Mutating an antibody against a conjugal transfer protein

The target is a conjugal transfer protein from Gammaproteobacteria: MKRKLALIAVTAILSIQPAHAKDACKTVLCMAGMVQGAGVVSGCSGAVGDYFSIIKFKNGKFSPSRTASARGSFLNSCPSHSGWASTINSQYGRMRSFGF

The starting antibody Fv, numbered sequentially along each chain (H: heavy, L: light, target residues unprefixed), is: VH: QVQLQQSDAELVKPGASVKISCKASGYSLTVFAMHWVKQKPEQGLEWIGYIYAGKDETKYNEKFKGKATLTADKSSSTAYMQLNSLTSEDSAVYFCKMSVEDYWGQGTTLTVSS VL: DIVMTQSQKFMSTSLGNRVSVTCKASQNVDELVAWFQQKPGQSPKTLIYSADVRASGVPDRFTGSGSGTDFTLTINNVQSEDLAEYFCQQYYDDPATFGGGTKLEIK

The two are predicted to dock like this:
Amino acid sequence: MKRKLALIAVTAILSIQPAHAKDACKTVLCMAGMVQGAGVVSGCSGAVGDYFSIIKFKNGKFSPSRTASARGSFLNSCPSHSGWASTINSQYGRMRSFGF
Amino acid sequence: QVQLQQSDAELVKPGASVKISCKASGYSLTVFAMHWVKQKPEQGLEWIGYIYAGKDETKYNEKFKGKATLTADKSSSTAYMQLNSLTSEDSAVYFCKMSVEDYWGQGTTLTVSS
Amino acid sequence: DIVMTQSQKFMSTSLGNRVSVTCKASQNVDELVAWFQQKPGQSPKTLIYSADVRASGVPDRFTGSGSGTDFTLTINNVQSEDLAEYFCQQYYDDPATFGGGTKLEIK
Repeated sequence: MKRKLALIAVTAILSIQPAHAKDACKTVLCMAGMVQGAGVVSGCSGAVGDYFSIIKFKNGKFSPSRTASARGSFLNSCPSHSGWASTINSQYGRMRSFGF
Repeated sequence: QVQLQQSDAELVKPGASVKISCKASGYSLTVFAMHWVKQKPEQGLEWIGYIYAGKDETKYNEKFKGKATLTADKSSSTAYMQLNSLTSEDSAVYFCKMSVEDYWGQGTTLTVSS
Repeated sequence: DIVMTQSQKFMSTSLGNRVSVTCKASQNVDELVAWFQQKPGQSPKTLIYSADVRASGVPDRFTGSGSGTDFTLTINNVQSEDLAEYFCQQYYDDPATFGGGTKLEIK
């Protein structure tokens, strides 16, 4: 598997940076770490930010239910982590990102 | 483990200023906002404002505009609250609190006494 | 500002009982209410947010209910460690505002 270093070097030529696109599976992993009390571990700031940047409103006011629905849809788009998507969203899905 | 460590208690004279710090370890100030809360025994809890260092965004309770100034140093992971023109009404315990996660600083007691 | 009123400043109960702490908002705040517990000499701790969602690590005996203007924190099977002050808080409109608190005494 060390032969894949050349592929890593090709991707490191910065044609596509993972931090520019939302990655549902990375977000599931990073958010599972938060559920487990690890905080925002190294390399997870962007993925955690992607989850919490999903915010929905109803009549100009924050909507916890619409927000949780949208966040759940995002996490469920990761086919390999369906069990964690539900757990993460039960704890964080209804939270206002910058609210108290 | 995430921890919010606040600066030590302060005893100051009326008219002075004080700067209270809140150092975050185990989390990035650029991901979540830092809130500040005032607590007086018989007046309860009051929200002062937040700073979100990720977008250089601050928001204040109107009651505290001109009284409190919120800043942050990303490189040291430290949020600050400066309180100006102190009076006895500013004597309280002040907490920092991270948005989203339930992490609070231990509180900083400010006593303004002539 | 939205006023959050906790009409009961003190409550006294016995171990194992059920108690309900109430909170009234001066206007509709939807379900955007949190409940905090504060033990003497400690920082507050979030028990409930979004009116009825338990925060991580909060025992099942704490439940929240309500929407609109009337909110309740119910503590079932009260334990000795529940000796604390309980605050409600709305975060529907800025500034976020807190109730005046309810001190729970045991015995």

All structures and binding outcomes here are predictions, with no measurements behind them.

The first mutant is L:E31->I in CDR-L1, where the glutamate rests against P64. Predicted binding is weaker, and the starting design remains the baseline. The mutant has no reliable pose, but losing an acid near the target's R94 may be the cost.

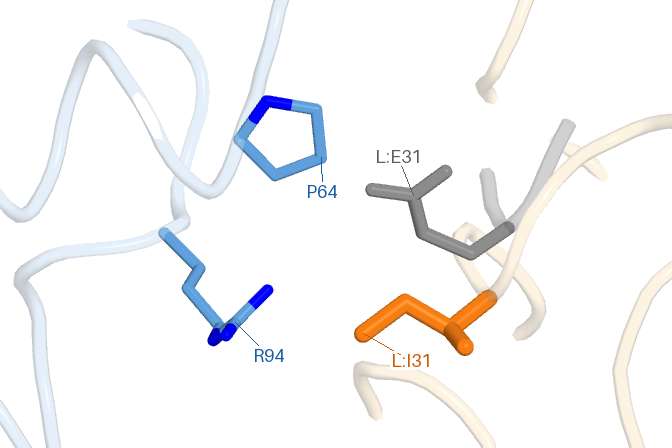
L:E31->I near P64 and R94, with the old side chain in gray, the new one in orange and target residues in blue. Each close-up shows one of several predicted models, with close polar atoms joined by dashes; the description keeps to bonds found in a majority of the models.

H:F32->K and H:Y52->W alter two CDR aromatics, the first lying against V40, V48 and F52, the second against F98. Predicted affinity falls sharply, and no dependable pose emerges. A charged lysine probably suits that greasy patch poorly, though the larger tryptophan could share the blame.

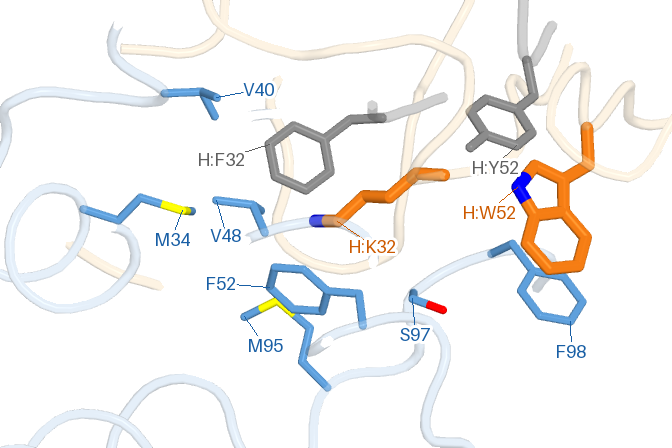
H:F32->K and H:Y52->W with V40, V48, F52 and F98.

Next come H:E101->Q, L:Y49->F and L:S50->D. In CDR-H3, H:E101 touches M34 and hydrogen-bonds to Y92. Framework residue L:Y49 bonds to the Q91 backbone and lies on R94 and M95, while the backbone of L:S50 bonds to R94. The result is a predicted gain, and all three enter the baseline.

Those hydrogen bonds disappear, but H:Q101 keeps M34, L:F49 keeps R94 and M95, and L:D50 meets P64. H:V100 gains a backbone hydrogen bond with G99. Removing a charge beside M34 and adding an acid near R94 could both help, though their effects can't be separated.

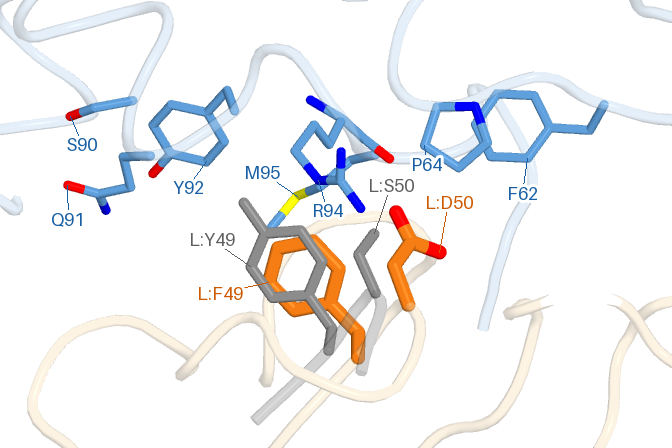
L:Y49->F and L:S50->D with P64, Q91, R94 and M95.

Another mutant combines H:G26->L, H:Y50->L and L:Y91->R. The glycine has no regular contact, H:Y50 leans on F98, and L:Y91 bonds to R96 through its backbone. The set is predicted to be tolerated, with little change, so the baseline stays. The leucines only graze V40 and F98, and L:R91 lies against F100. L:D50 gains a salt bridge to R94 while L:S56 loses a hydrogen bond to Q91, perhaps an even trade.

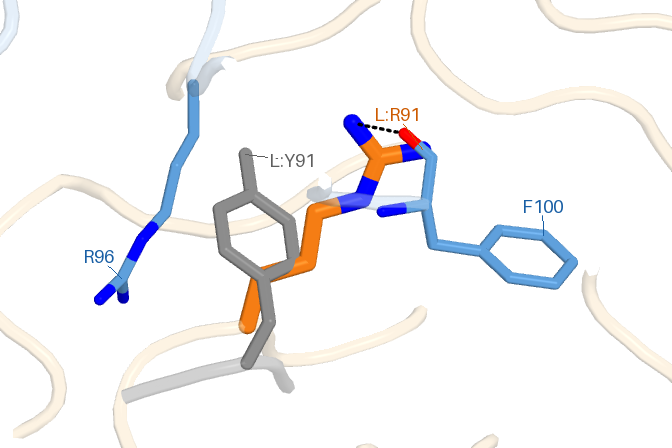
L:Y91->R with R96 and F100.

L:A55->L enlarges a CDR-L2 residue that makes no lasting target contact. This is predicted to diminish binding and is dropped. The leucine doesn't engage the target either. Although the L:D50 salt bridge to R94 appears, the bonds from H:V100 to G99 and L:S56 to Q91 vanish, suggesting that the extra bulk shifts its neighbors.

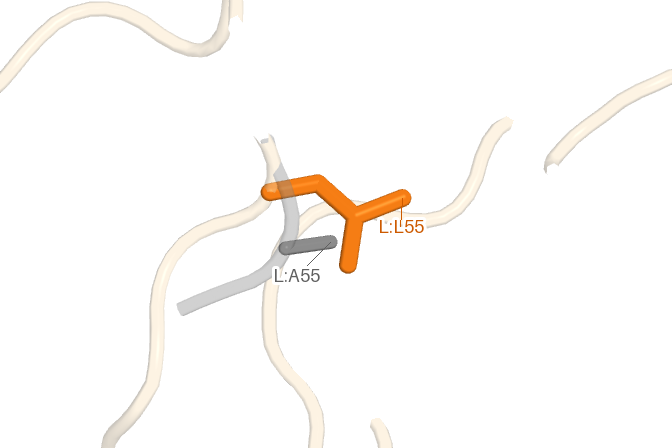
L:A55->L, with no target residue close enough to draw.

H:Y52->I, H:S99->R and L:L32->E arrive together. Both heavy-chain residues touch F98, and L:L32 sits on F62 and P64. The predicted loss is large, leaving the baseline in place and no trustworthy pose to read. Arginine may not fit the serine's space in CDR-H3, and glutamate is an unlikely partner for a nonpolar patch.

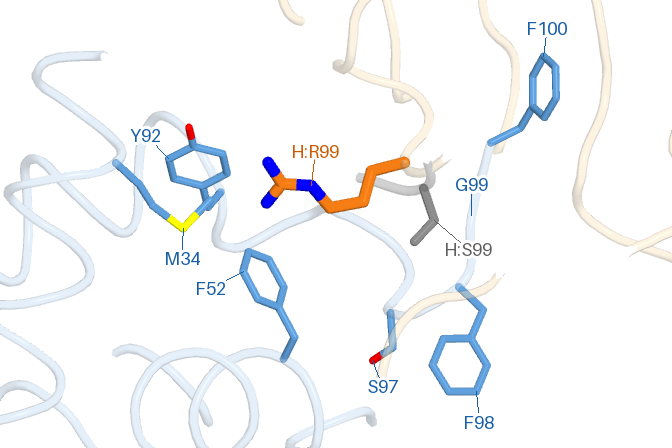
H:S99->R laid onto the baseline pose, with F52, S97, F98 and F100.

L:D50->N and L:Y92->W change the residues touching P64 and K61, respectively. Predicted affinity falls, and neither is kept. The tryptophan still meets K61, but the asparagine only brushes P64 and R94. L:F49 loses R94, which now pairs with L:E31. Removing the negative charge may have unsettled the packing around that arginine.

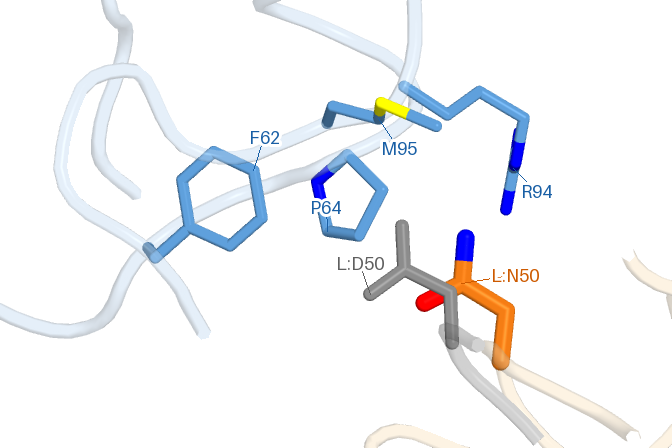
L:D50->N with P64, R94 and M95.

In H:K97->L, H:S99->Y and L:Q89->E, the serine contacts F98, while the lysine and glutamine both flank F100, the target's C-terminal residue. The trio is predicted to be severely damaging and is discarded. With no credible pose, the cause is uncertain. Tyrosine may crowd the site, and removing a positive charge while adding a negative one could disfavor the terminal carboxylate.

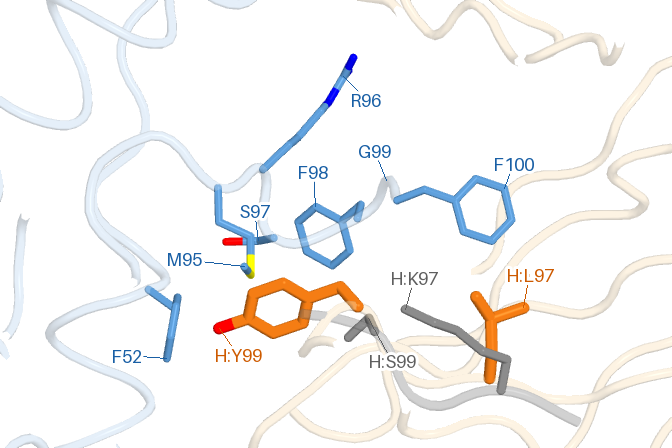
H:S99->Y and H:K97->L with S97, F98, G99 and F100.

L:L32->M comes with two reversions, L:F49->Y and L:D50->S. In the baseline, L:L32 covers F62 and P64, L:F49 covers R94 and M95, and L:D50 touches P64. Predicted binding is weaker, so the baseline holds. The tyrosine regains its Q91 bond but loses R94, the methionine keeps only F62, and the serine scarcely reaches P64 or R94. H:F32 also loses V40. One restored hydrogen bond seems not to make up for looser packing.

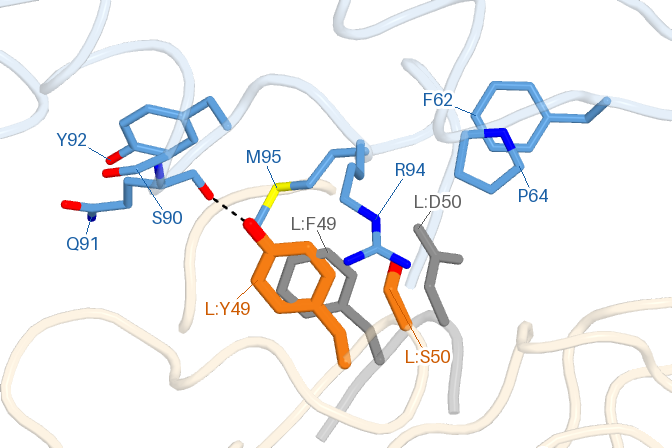
L:F49->Y and L:D50->S with P64, Q91, R94 and M95.

H:T30->H, H:A33->V and H:H35->W all enlarge CDR-H1 residues. The threonine has no stable contact, the alanine touches F98, and the histidine bonds to the F98 backbone while resting on F100. A steep predicted loss rules the set out, and the pose is unresolved. Crowding of the target's tail is a plausible cause.

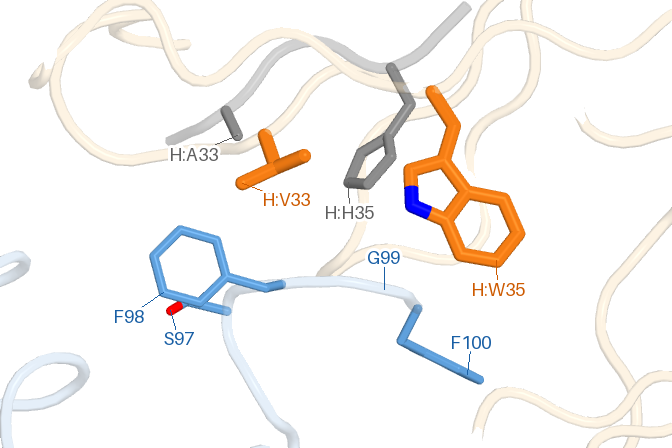
H:H35->W and H:A33->V with F98, G99 and F100.

L:D50->S is now paired with L:Y91->M, changing a contact with P64 and a residue whose backbone bonds to R96. The pair is predicted to be damaging and isn't adopted. The serine touches P64 and bonds to the R94 backbone, while the methionine meets F100 instead of R96. Every replacement of L:D50 has come with a predicted loss, which hints that its charge matters, although none was tested alone.

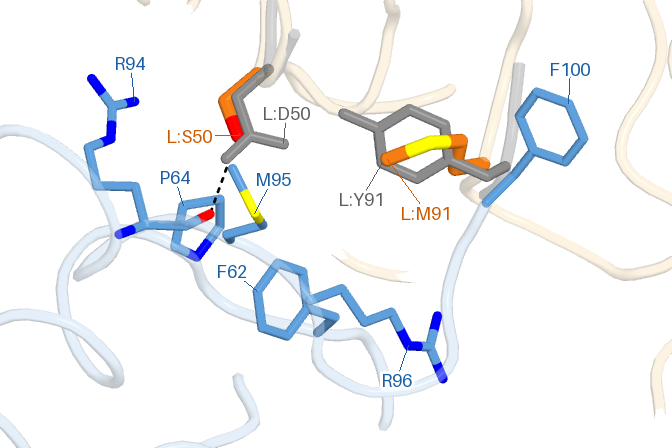
L:D50->S and L:Y91->M with P64, R94, R96 and F100.

L:S56->I replaces a CDR-L2 serine that touches and hydrogen-bonds to Q91, and L:D94->L replaces a CDR-L3 aspartate with no consistent contact. Together they are predicted to boost binding greatly, and both join the baseline.

The isoleucine spans V35 and Q91, while the leucine stays out of contact. H:Y27 now reaches G39, and H:F32 and H:Y52 engage S97, as L:E31 and L:L32 leave the F62/P64 patch. New hydrophobic contact with V35 is an appealing explanation, but L:L94 may contribute indirectly.

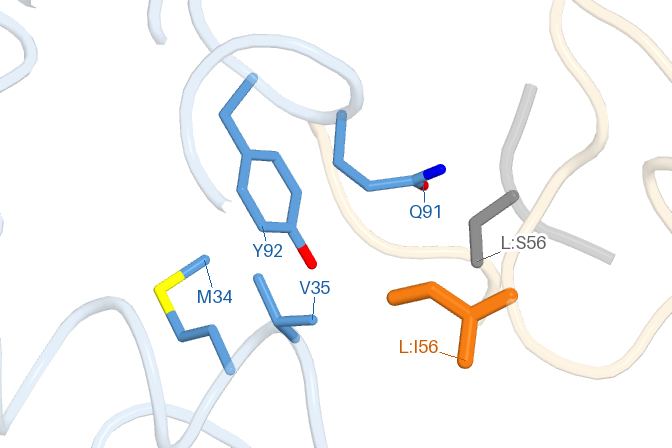
L:S56->I with M34, V35, Q91 and Y92.

H:L29->F changes a CDR-H1 residue with no persistent target contact. Predicted affinity rises, making this the new baseline. The phenylalanine makes no steady contact either, yet H:S28 gains a backbone hydrogen bond with V40, H:K55 bonds to S97 and L:D50 settles against R94, while H:V100 loses M95. The ring probably works by repositioning its loop.

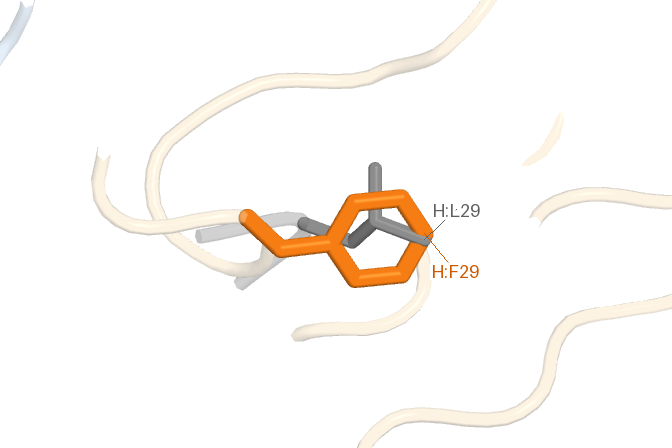
H:L29->F, with no target residue near enough to show.

L:V53->D alters a CDR-L2 valine that just skims S90 and Q91. Predicted binding is far weaker, and the valine stays. No convincing pose forms, and such light contacts don't explain so large an effect. A further acid near L:D50 and L:D52 might destabilize the loop.

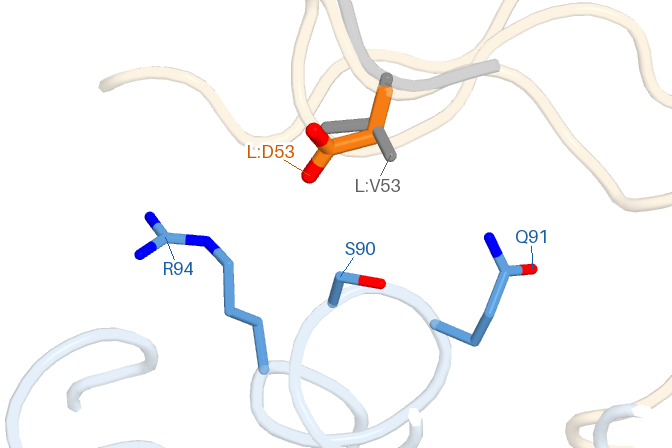
L:V53->D with S90, Q91 and R94.

H:Y50->G, H:K55->P and L:I56->V change residues that engage F98, S97 and the V35/Q91 pair, respectively. The combination is predicted to be very damaging and is set aside, with no firm pose. Glycine and proline could distort CDR-H2 as well as remove contacts, so the shorter valine can't be singled out.

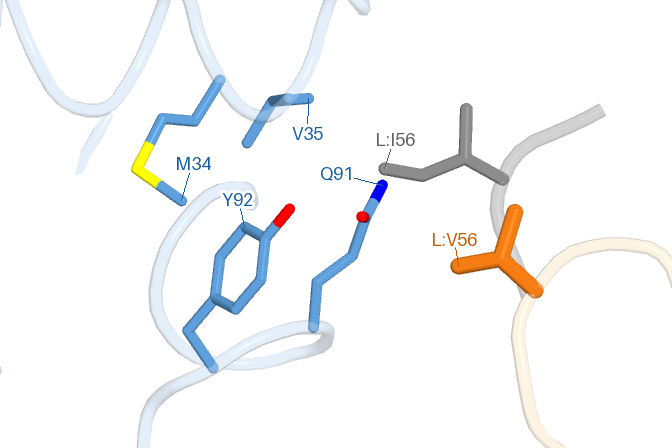
L:I56->V with V35 and Q91.

H:A33->N and L:I56->T put polar groups where alanine touches F98 and isoleucine touches V35 and Q91. Predicted affinity drops steeply, and the baseline is unchanged. The pose is too uncertain to interpret, but either mutation could spoil a nonpolar contact.

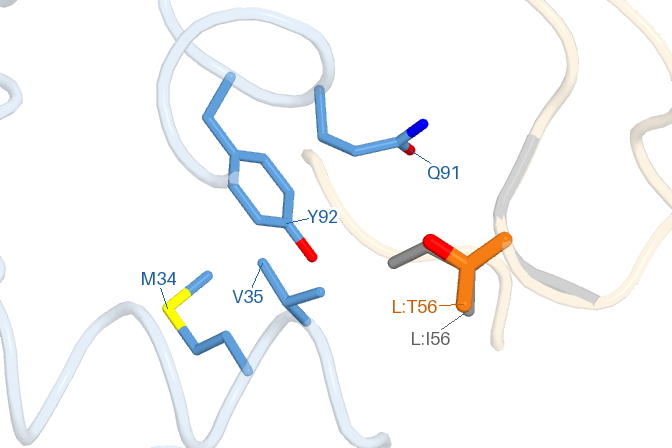
L:I56->T laid onto the baseline pose, with V35 and Q91.

The best design carries H:L29->F, H:E101->Q, L:Y49->F, L:S50->D, L:S56->I and L:D94->L. Its modelled interface is confident, and its predicted binding is far stronger than at the start.

Its sequence is: VH: QVQLQQSDAELVKPGASVKISCKASGYSFTVFAMHWVKQKPEQGLEWIGYIYAGKDETKYNEKFKGKATLTADKSSSTAYMQLNSLTSEDSAVYFCKMSVQDYWGQGTTLTVSS VL: DIVMTQSQKFMSTSLGNRVSVTCKASQNVDELVAWFQQKPGQSPKTLIFDADVRAIGVPDRFTGSGSGTDFTLTINNVQSEDLAEYFCQQYYDLPATFGGGTKLEIK

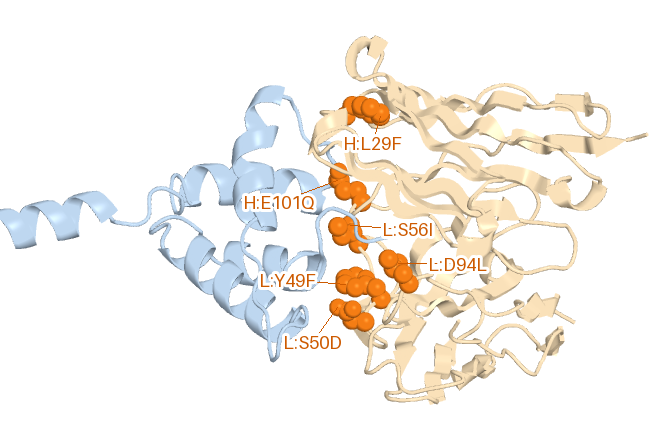
The final complex, with the target pale blue, the binder pale orange and the mutated side chains as orange spheres.

The predictions favor a binder that encloses the target's tail. F100 sits between the chains, against H:H35, H:V37, H:W47, H:K97, H:W104, L:F36, L:Q89 and L:F98. Beside it, target F98 is met by the rings of H:Y50 and H:Y52 and the small H:A33 and H:S99, with hydrogen bonds holding the tail's backbone and S97.

Elsewhere, the models prefer nonpolar side chains: H:F32 on M34, V40, V48 and F52, H:V100 on F52 and Y92, L:F49 on M95, and L:I56 on V35. Neutral H:Q101 sits by M34, the acids L:E31 and L:D50 form salt bridges with R94, and H:F29 appears to help without touching the target.

The predictions argue against an acid at L:53, leucine at L:55 and isoleucine at L:31. Less certainly, since these mutations came in groups, they discourage added bulk at H:33, H:35 and H:99, a charge at H:32, and shorter side chains at L:56.